Nanobody replacements against the protease Prp

A tyrosine on a helix marks this site on Prp, a ribosomal processing cysteine protease from Spirochaetota. The binder is a nanobody, numbered sequentially along its chain. All structures and binding outcomes here are computed, not measured.

Target sequence: MIEVRACLGADGVLRRVDSSGHAGTGSAGRDLVCAAVSVLLRTAYEVLAQVPGTRVEGSAPEPGSLWFSLRDYPPGDADRLKGIGDFLLTGLSGLEREYPGALKLTMERHWREGYGS

Starting nanobody: QVQLVESGGGLVQAGDSLRLSCAASGLVSRIIAMGWFRQAPGREREFVASINLIGSTDYGTDSVKGRFAISRDNAKNTMYLQMNSLKPEDTAVYYCAAKIVDRNLKPSNYWGQGTQVTVSS

Structure prediction before any mutation:
């Protein structure tokens, strides 16, 4: 099972994503879920990192392990950044619904910083 | 692994136009975004404009956005900055930049040597 944890700020902007695990073995459908999750996460990272003035940190040190964190951004870009996060989470939620047991998505919204890190 | 060469700078009068070019070579297929920065004497380097793989653009200030236009020729691996209605405050060294991100989410930023733009009143 792939586990993805996402933390949203009070403004709805995606602040952090942690992904770990594997969809499973011996199934072509589960291999497709792993590939789809990888493309969604990596594309979200790249688009966030291209927004001028954002500070994005991340690491993908080994297969089945990836995280990224949006550390800072211009306040005027909050709607743009929210749109990027909404696209990612909608895609992941769709995979979770279509392939039960391959992916679990946990989404958290907190008023206090540091929770979910 | 990416080399960037700017050209098209020079001395012009206020109200004139210039077109800057940035030719990229090396691992150009790995570039995810290119852009222009400028630095006037005694000031910090300032973001001017950027363009990504799909042609989406960003500009640093509304003043620049109304007068400058960034574009890219993917076949030539060359990026352009069209600068219209130039003002003395646009005087700076203009730097081309390119960004690559590896599979471990580690960015590398590449810079050209810069081209001087001088706008006299």
């Amino acid at each position: 099972m792939i586990e993805v944890r996402a933390c949203l700020g009070a403004d709805g902007v995606l602040r952090r994503v942690d992904s770990s695990g594997h969809a499973g073995t011996g199934s072509a459908g589960r291999d497709l879920v792993c590939a789809a999750v990888s493309v969604l996460l990596r594309t979200a990272y790249e688009v966030l990192a291209q927004v001028p003035g954002t500070r994005v940190e991340g690491s993908a040190p080994e297969p089945g392990s990836l995280w990224f964190s949006l550390r800072d951004y211009p306040p005027g870009d909050a709607d743009r950044l929210k749109g990027i996060g909404d696209f990612l989470l909608t895609g992941l939620s769709g995979l979770e619904r279509e392939y039960p047991g391959a992916l679990k998505l946990t989404m958290e919204r907190h008023w206090r910083e540091g929770y979910g890190s | 692994q990416v080399q960037l060469v700017e050209s098209g700078g020079g001395l012009v009068q206020a109200g004139d136009s210039l077109r800057l070019s940035c030719a990229a070579s090396g691992l150009v297929s790995r570039i995810i975004a290119m852009g222009w920065f400028r630095q006037a004497p005694g000031r910090e380097r300032e973001f001017v404009a950027s363009i990504n793989l799909i042609g989406s653009t960003d500009y640093g200030t509304d003043s620049v956005k109304g007068r400058f236009a960034i574009s890219r020729d993917n076949a030539k691996n060359t990026m352009y900055l069209q600068m219209n209605s130039l003002k003395p405050e646009d005087t700076a060294v203009y730097y081309c930049a390119a960004k690559i991100v590896d599979r471990n989410l580690k960015p590398s930023n590449y810079w050209g040597q810069g081209t001087q733009v001088t706008v006299s009143s």

In the starting model, the binder's CDR3 loop meets target Tyr45 and a neighbouring strand, CDR1 and CDR2 meet target Gln50, and CDR2 also reaches Pro52 and Arg80. Each mutant is compared with the parent sequence, the best design so far.

Mutant 1. Does V101I with R103Q bind more tightly or more loosely than the parent sequence? Prediction: more loosely. In CDR3, Ile101 keeps valine's contact with target Tyr45 and adds Glu46, while Gln103 keeps arginine's backbone hydrogen bond to target Arg42. Binder Lys106 loses its hydrogen bond to the target's Gly58 backbone. This pair alone cannot show which replacement is responsible.

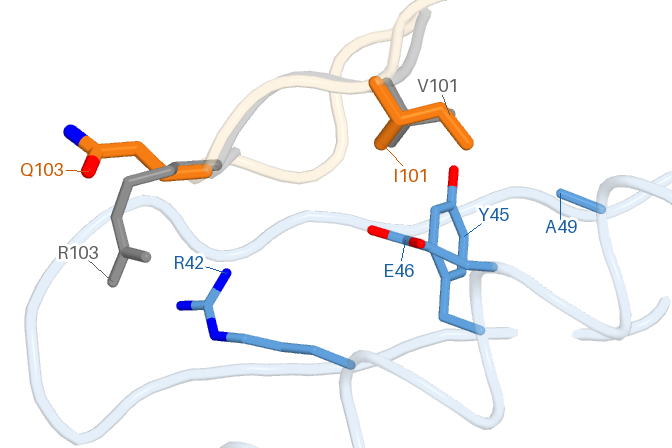
V101I and R103Q near target Arg42, Tyr45 and Glu46, with old side chains gray, new ones orange and target residues blue. In every panel, a dashed line is a polar contact in that particular model; the text counts only contacts that most of the models share.

Mutant 2. Consider I32Y with L105D. Does the pair raise, lower or preserve binding? Prediction: it lowers binding greatly. Ile32 in CDR1 rests against target Gln50, and Leu105 in CDR3 nestles among target Tyr45, Gly58, Ser59 and Leu66. The mutant has no reliable modelled position. Burying a charge in place of leucine is probably costly, but the bulky tyrosine may also contribute.

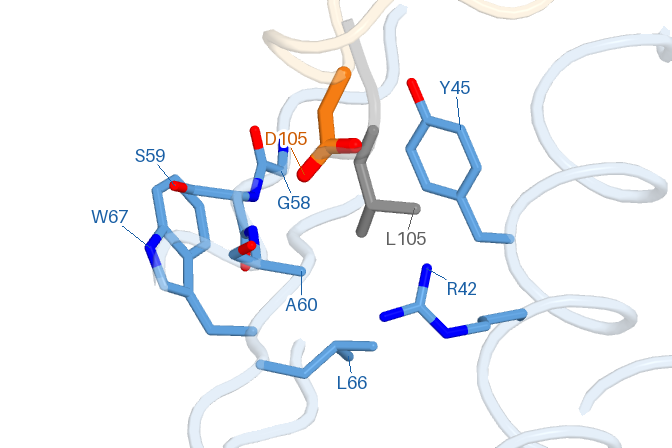
L105D overlaid on the parent's pose, with target Tyr45, Gly58, Ser59 and Leu66.

Mutant 3. Is binding with L105V stronger or weaker? Prediction: much weaker. Again the model cannot place the nanobody with confidence. Valine is hydrophobic but shorter and branched nearer the backbone, so it probably cannot fill leucine's space between target Tyr45 and Leu66.

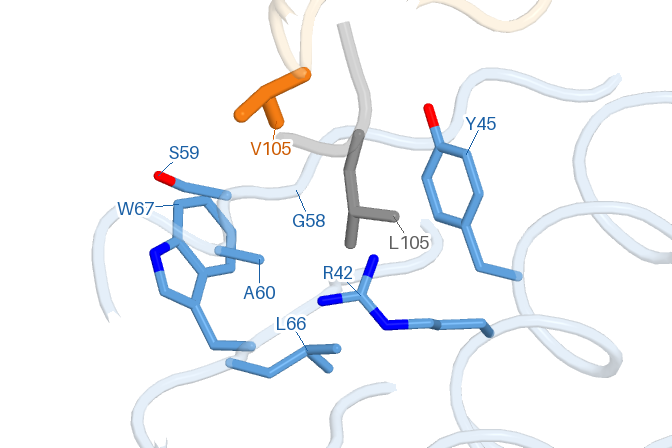
L105V overlaid on the parent's pose, with target Tyr45 and Leu66.

Mutant 4. What is the expected effect of D58S? Prediction: diminished binding. Asp58 in CDR2 lies against target Pro52 and forms a salt bridge with Arg80. Serine offers only a neutral hydrogen bond to that arginine. New contacts, binder Asn52 with target Gln50 and binder Leu105 with target Phe68, apparently do not compensate.

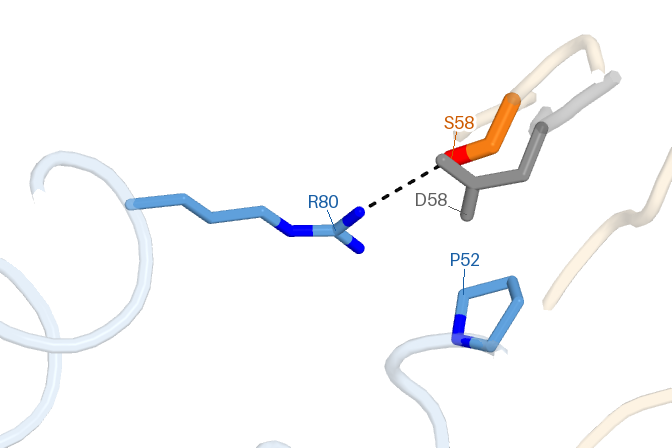
D58S beside target Pro52 and Arg80.

Mutant 5. True or false: with N52Q, the nanobody binds less well than the parent sequence. Prediction: true, far less well. Asn52 in CDR2 hydrogen-bonds to target Gln50. Glutamine carries the same amide one carbon farther out, and the mutant finds no convincing pose, which suggests limited room here.

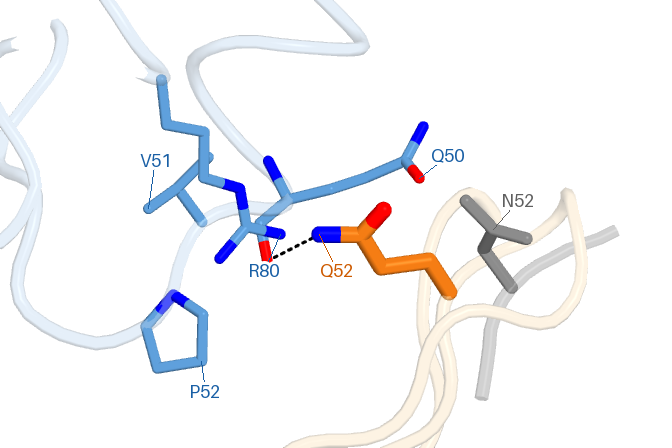
N52Q near target Gln50, Val51 and Pro52.

Mutant 6. Would you expect A33V with I100T to loosen the binder's hold? Prediction: no, the pair tightens it. In CDR1, Ala33 only grazes target Gln50, whereas the larger valine sits against it. Binder Ile32 gains contact with target Glu46 and a backbone hydrogen bond to Gln50, although binder Lys106 loses its bond to Gly58. Position 100 in CDR3 makes no lasting contact before or after. Closer CDR1 packing is a plausible cause, but neither replacement is tested alone. Both enter the parent sequence.

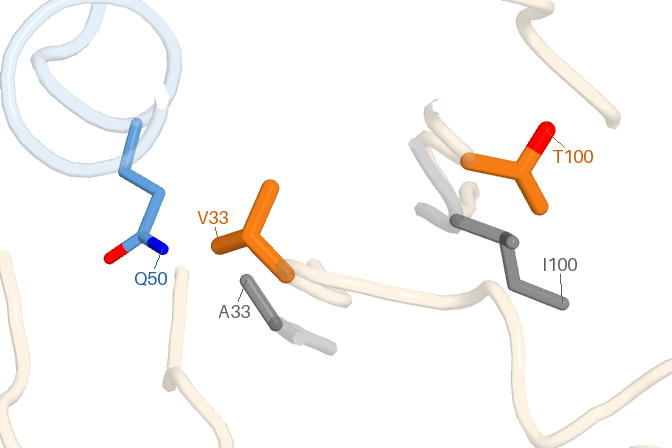
A33V and I100T, with target Gln50.

Mutant 7. Does I32S bind more tightly or more loosely? Prediction: far more loosely. Ile32 covers target Glu46 and Gln50, and its backbone bonds to the latter. Serine merely brushes both, and the bond disappears. Even these polar residues have carbon stems, which seem to need a substantial nonpolar partner.

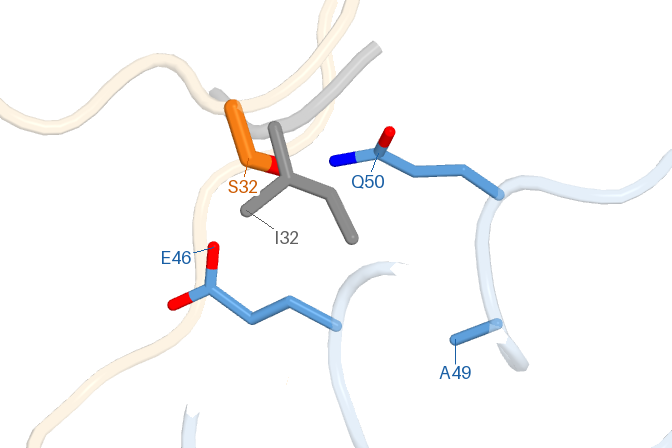
I32S beside target Glu46 and Gln50.

Mutant 8. Consider N52S. Does it raise, lower or preserve binding? Prediction: it roughly preserves it. Serine gives up asparagine's hydrogen bond and scarcely reaches target Gln50, while binder Lys106 regains its bond to target Gly58. The Gln50 bond looks dispensable, so excess length better explains the N52Q result. The parent sequence keeps Asn52.

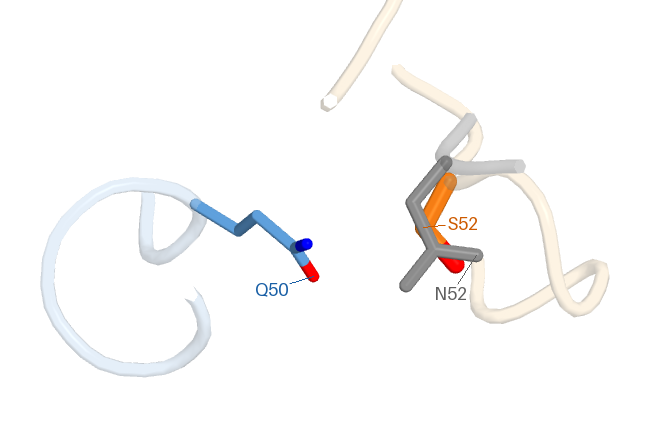
N52S beside target Gln50.

Mutant 9. Is binding with N52G and N104D stronger or weaker? Prediction: weaker. Gly52 loses the hydrogen bond to target Gln50, as does the backbone of binder Ile32. In CDR3, Asp104 keeps asparagine's backbone bond with target Ala60 but no longer packs against it. Glycine's flexibility or aspartate's charge could be responsible.

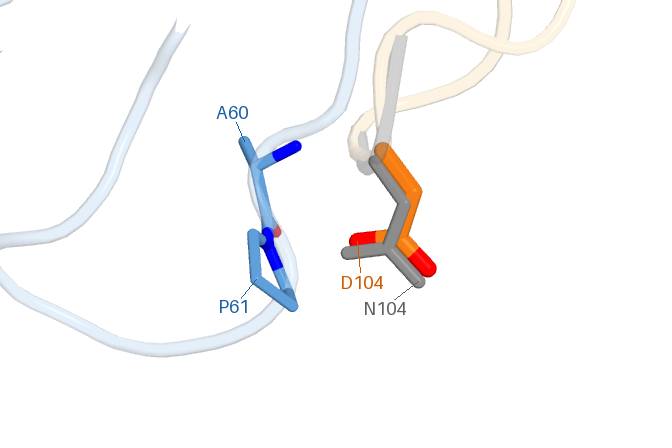
N104D beside target Ala60 and Pro61.

Mutant 10. What effect is expected from L105I? Prediction: diminished binding. Isoleucine keeps the backbone hydrogen bond to target Tyr45 and most of leucine's packing, but loses the contact with Ala60 that leucine makes in this parent. Binder Ile32 also loses its bond to target Gln50. The two side chains are equal in size, so shape appears to matter.

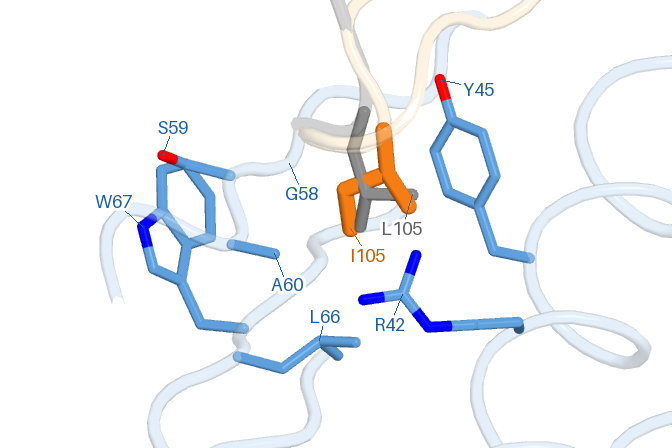
L105I among target Tyr45, Gly58, Ala60 and Leu66.

Mutant 11. True or false: with V101I alone, the nanobody binds less well. Prediction: false, it binds about as well. Isoleucine again adds target Glu46 to valine's contact with Tyr45, to no clear benefit, and Val101 stays. This points toward R103Q as the liability in mutant 1, though the parent sequence has since changed.

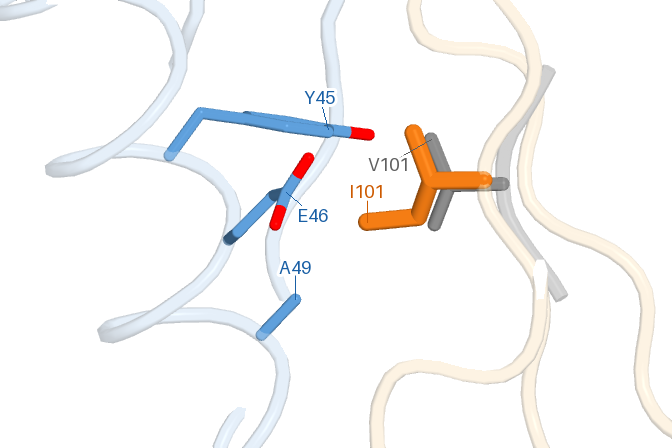
V101I beside target Tyr45 and Glu46.

Mutant 12. Would you expect V28T to loosen the hold? Prediction: no, it tightens it. Neither valine nor the similarly shaped but more polar threonine makes steady contact with the target from this CDR1 position, so the contacts do not explain the gain. Thr28 joins the parent sequence.

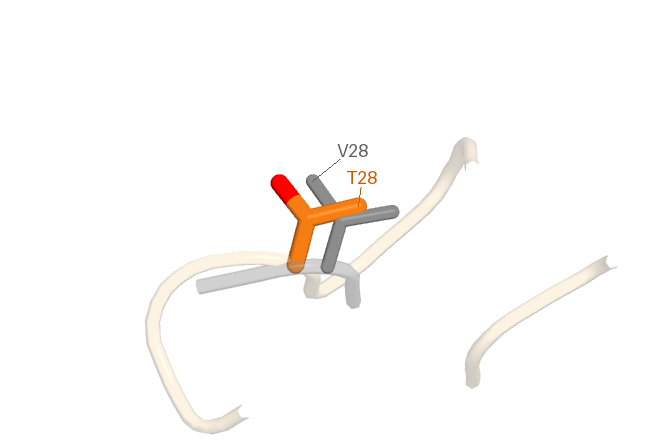
V28T, with no target residue close enough to draw.

Mutant 13. Does P107L bind more tightly or more loosely? Prediction: more tightly. Pro107 in CDR3 hardly reaches target Tyr45, but leucine lies against both Tyr45 and Ala49. Binder Val101 also gains contact with target Glu46. The longer side chain probably covers nonpolar helix surface that proline leaves open. Leu107 is carried forward.

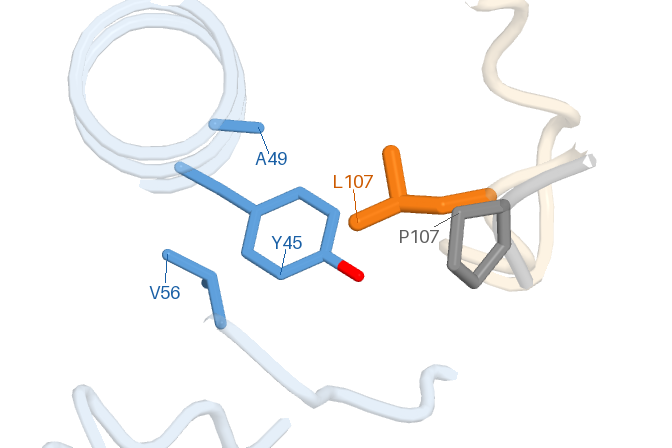
P107L near target Tyr45, Ala49 and Val56.

Mutant 14. Consider N52S with S56T. Does the pair raise, lower or preserve binding? Prediction: it roughly preserves it. Ser52 again forfeits the hydrogen bond to target Gln50. Also in CDR2, Ser56 has no stable contact and threonine only skims target Arg80, probably too lightly to matter. Neither replacement is kept.

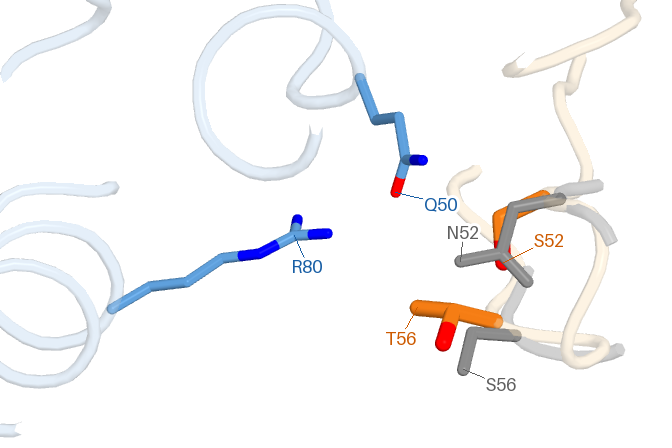
N52S and S56T, with target Gln50 and Arg80.

Mutant 15. Is binding with V101N and N104K stronger or weaker? Prediction: neither, about equal. Asn101 retains valine's packing on target Tyr45 and Glu46 and adds a hydrogen bond to Glu46. Lys104 keeps the backbone bond with target Ala60 but loses the packing there, while binder Leu105 trades Ala60 for Arg42. Gains and losses may cancel, and the parent sequence stands.

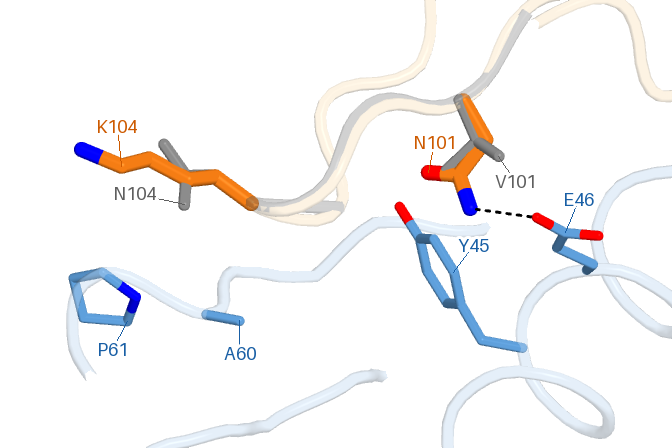
V101N and N104K, with target Tyr45, Glu46, Ala60 and Pro61.

Mutant 16. What is the expected effect of N104L? Prediction: essentially none. Leucine packs against target Pro61 instead of Ala60, and the backbone bond with Ala60 persists. That bond needs no particular side chain, which may explain the tolerance. Asn104 stays.

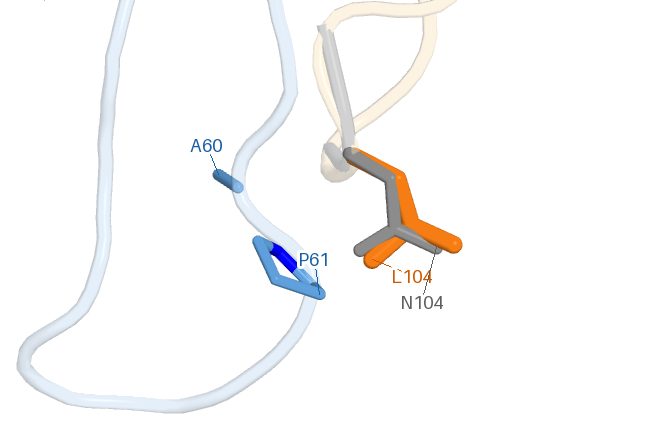
N104L beside target Ala60 and Pro61.

The best design is mutant 13, carrying V28T, A33V, I100T and P107L. It has a confidently modelled interface and is predicted to bind far better than the starting nanobody.

Final sequence: QVQLVESGGGLVQAGDSLRLSCAASGLTSRIIVMGWFRQAPGREREFVASINLIGSTDYGTDSVKGRFAISRDNAKNTMYLQMNSLKPEDTAVYYCAAKTVDRNLKLSNYWGQGTQVTVSS

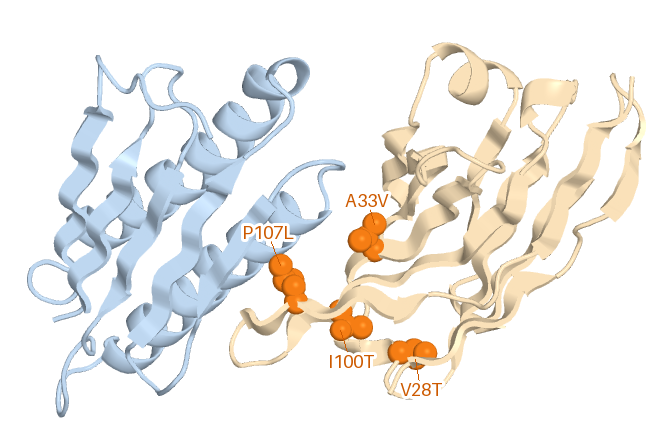
The final complex, with the target pale blue, the binder pale orange and side chains that differ from the start as orange spheres.

What does this target want from a binder? Around target Tyr45, the predictions favor leucine at binder position 105, reaching toward Leu66, and another at 107, covering Ala49. At target Gln50 they favor nonpolar packing from binder Ile32 and Val33, with a compact asparagine or serine at 52. Target Arg80 is best met by a negative charge, binder Asp58, which joins framework Phe47 against target Pro52.

Binder positions 101 and 104 are more forgiving, accepting both polar and nonpolar side chains. Arg103 is worth retaining, as are Thr28 and Thr100, although contacts do not explain these preferences and Thr100 arrives only together with Val33. The predictions argue against valine or isoleucine at 105, serine at 32 or 58, and glutamine at 52, and against the pairs I32Y with L105D and N52G with N104D.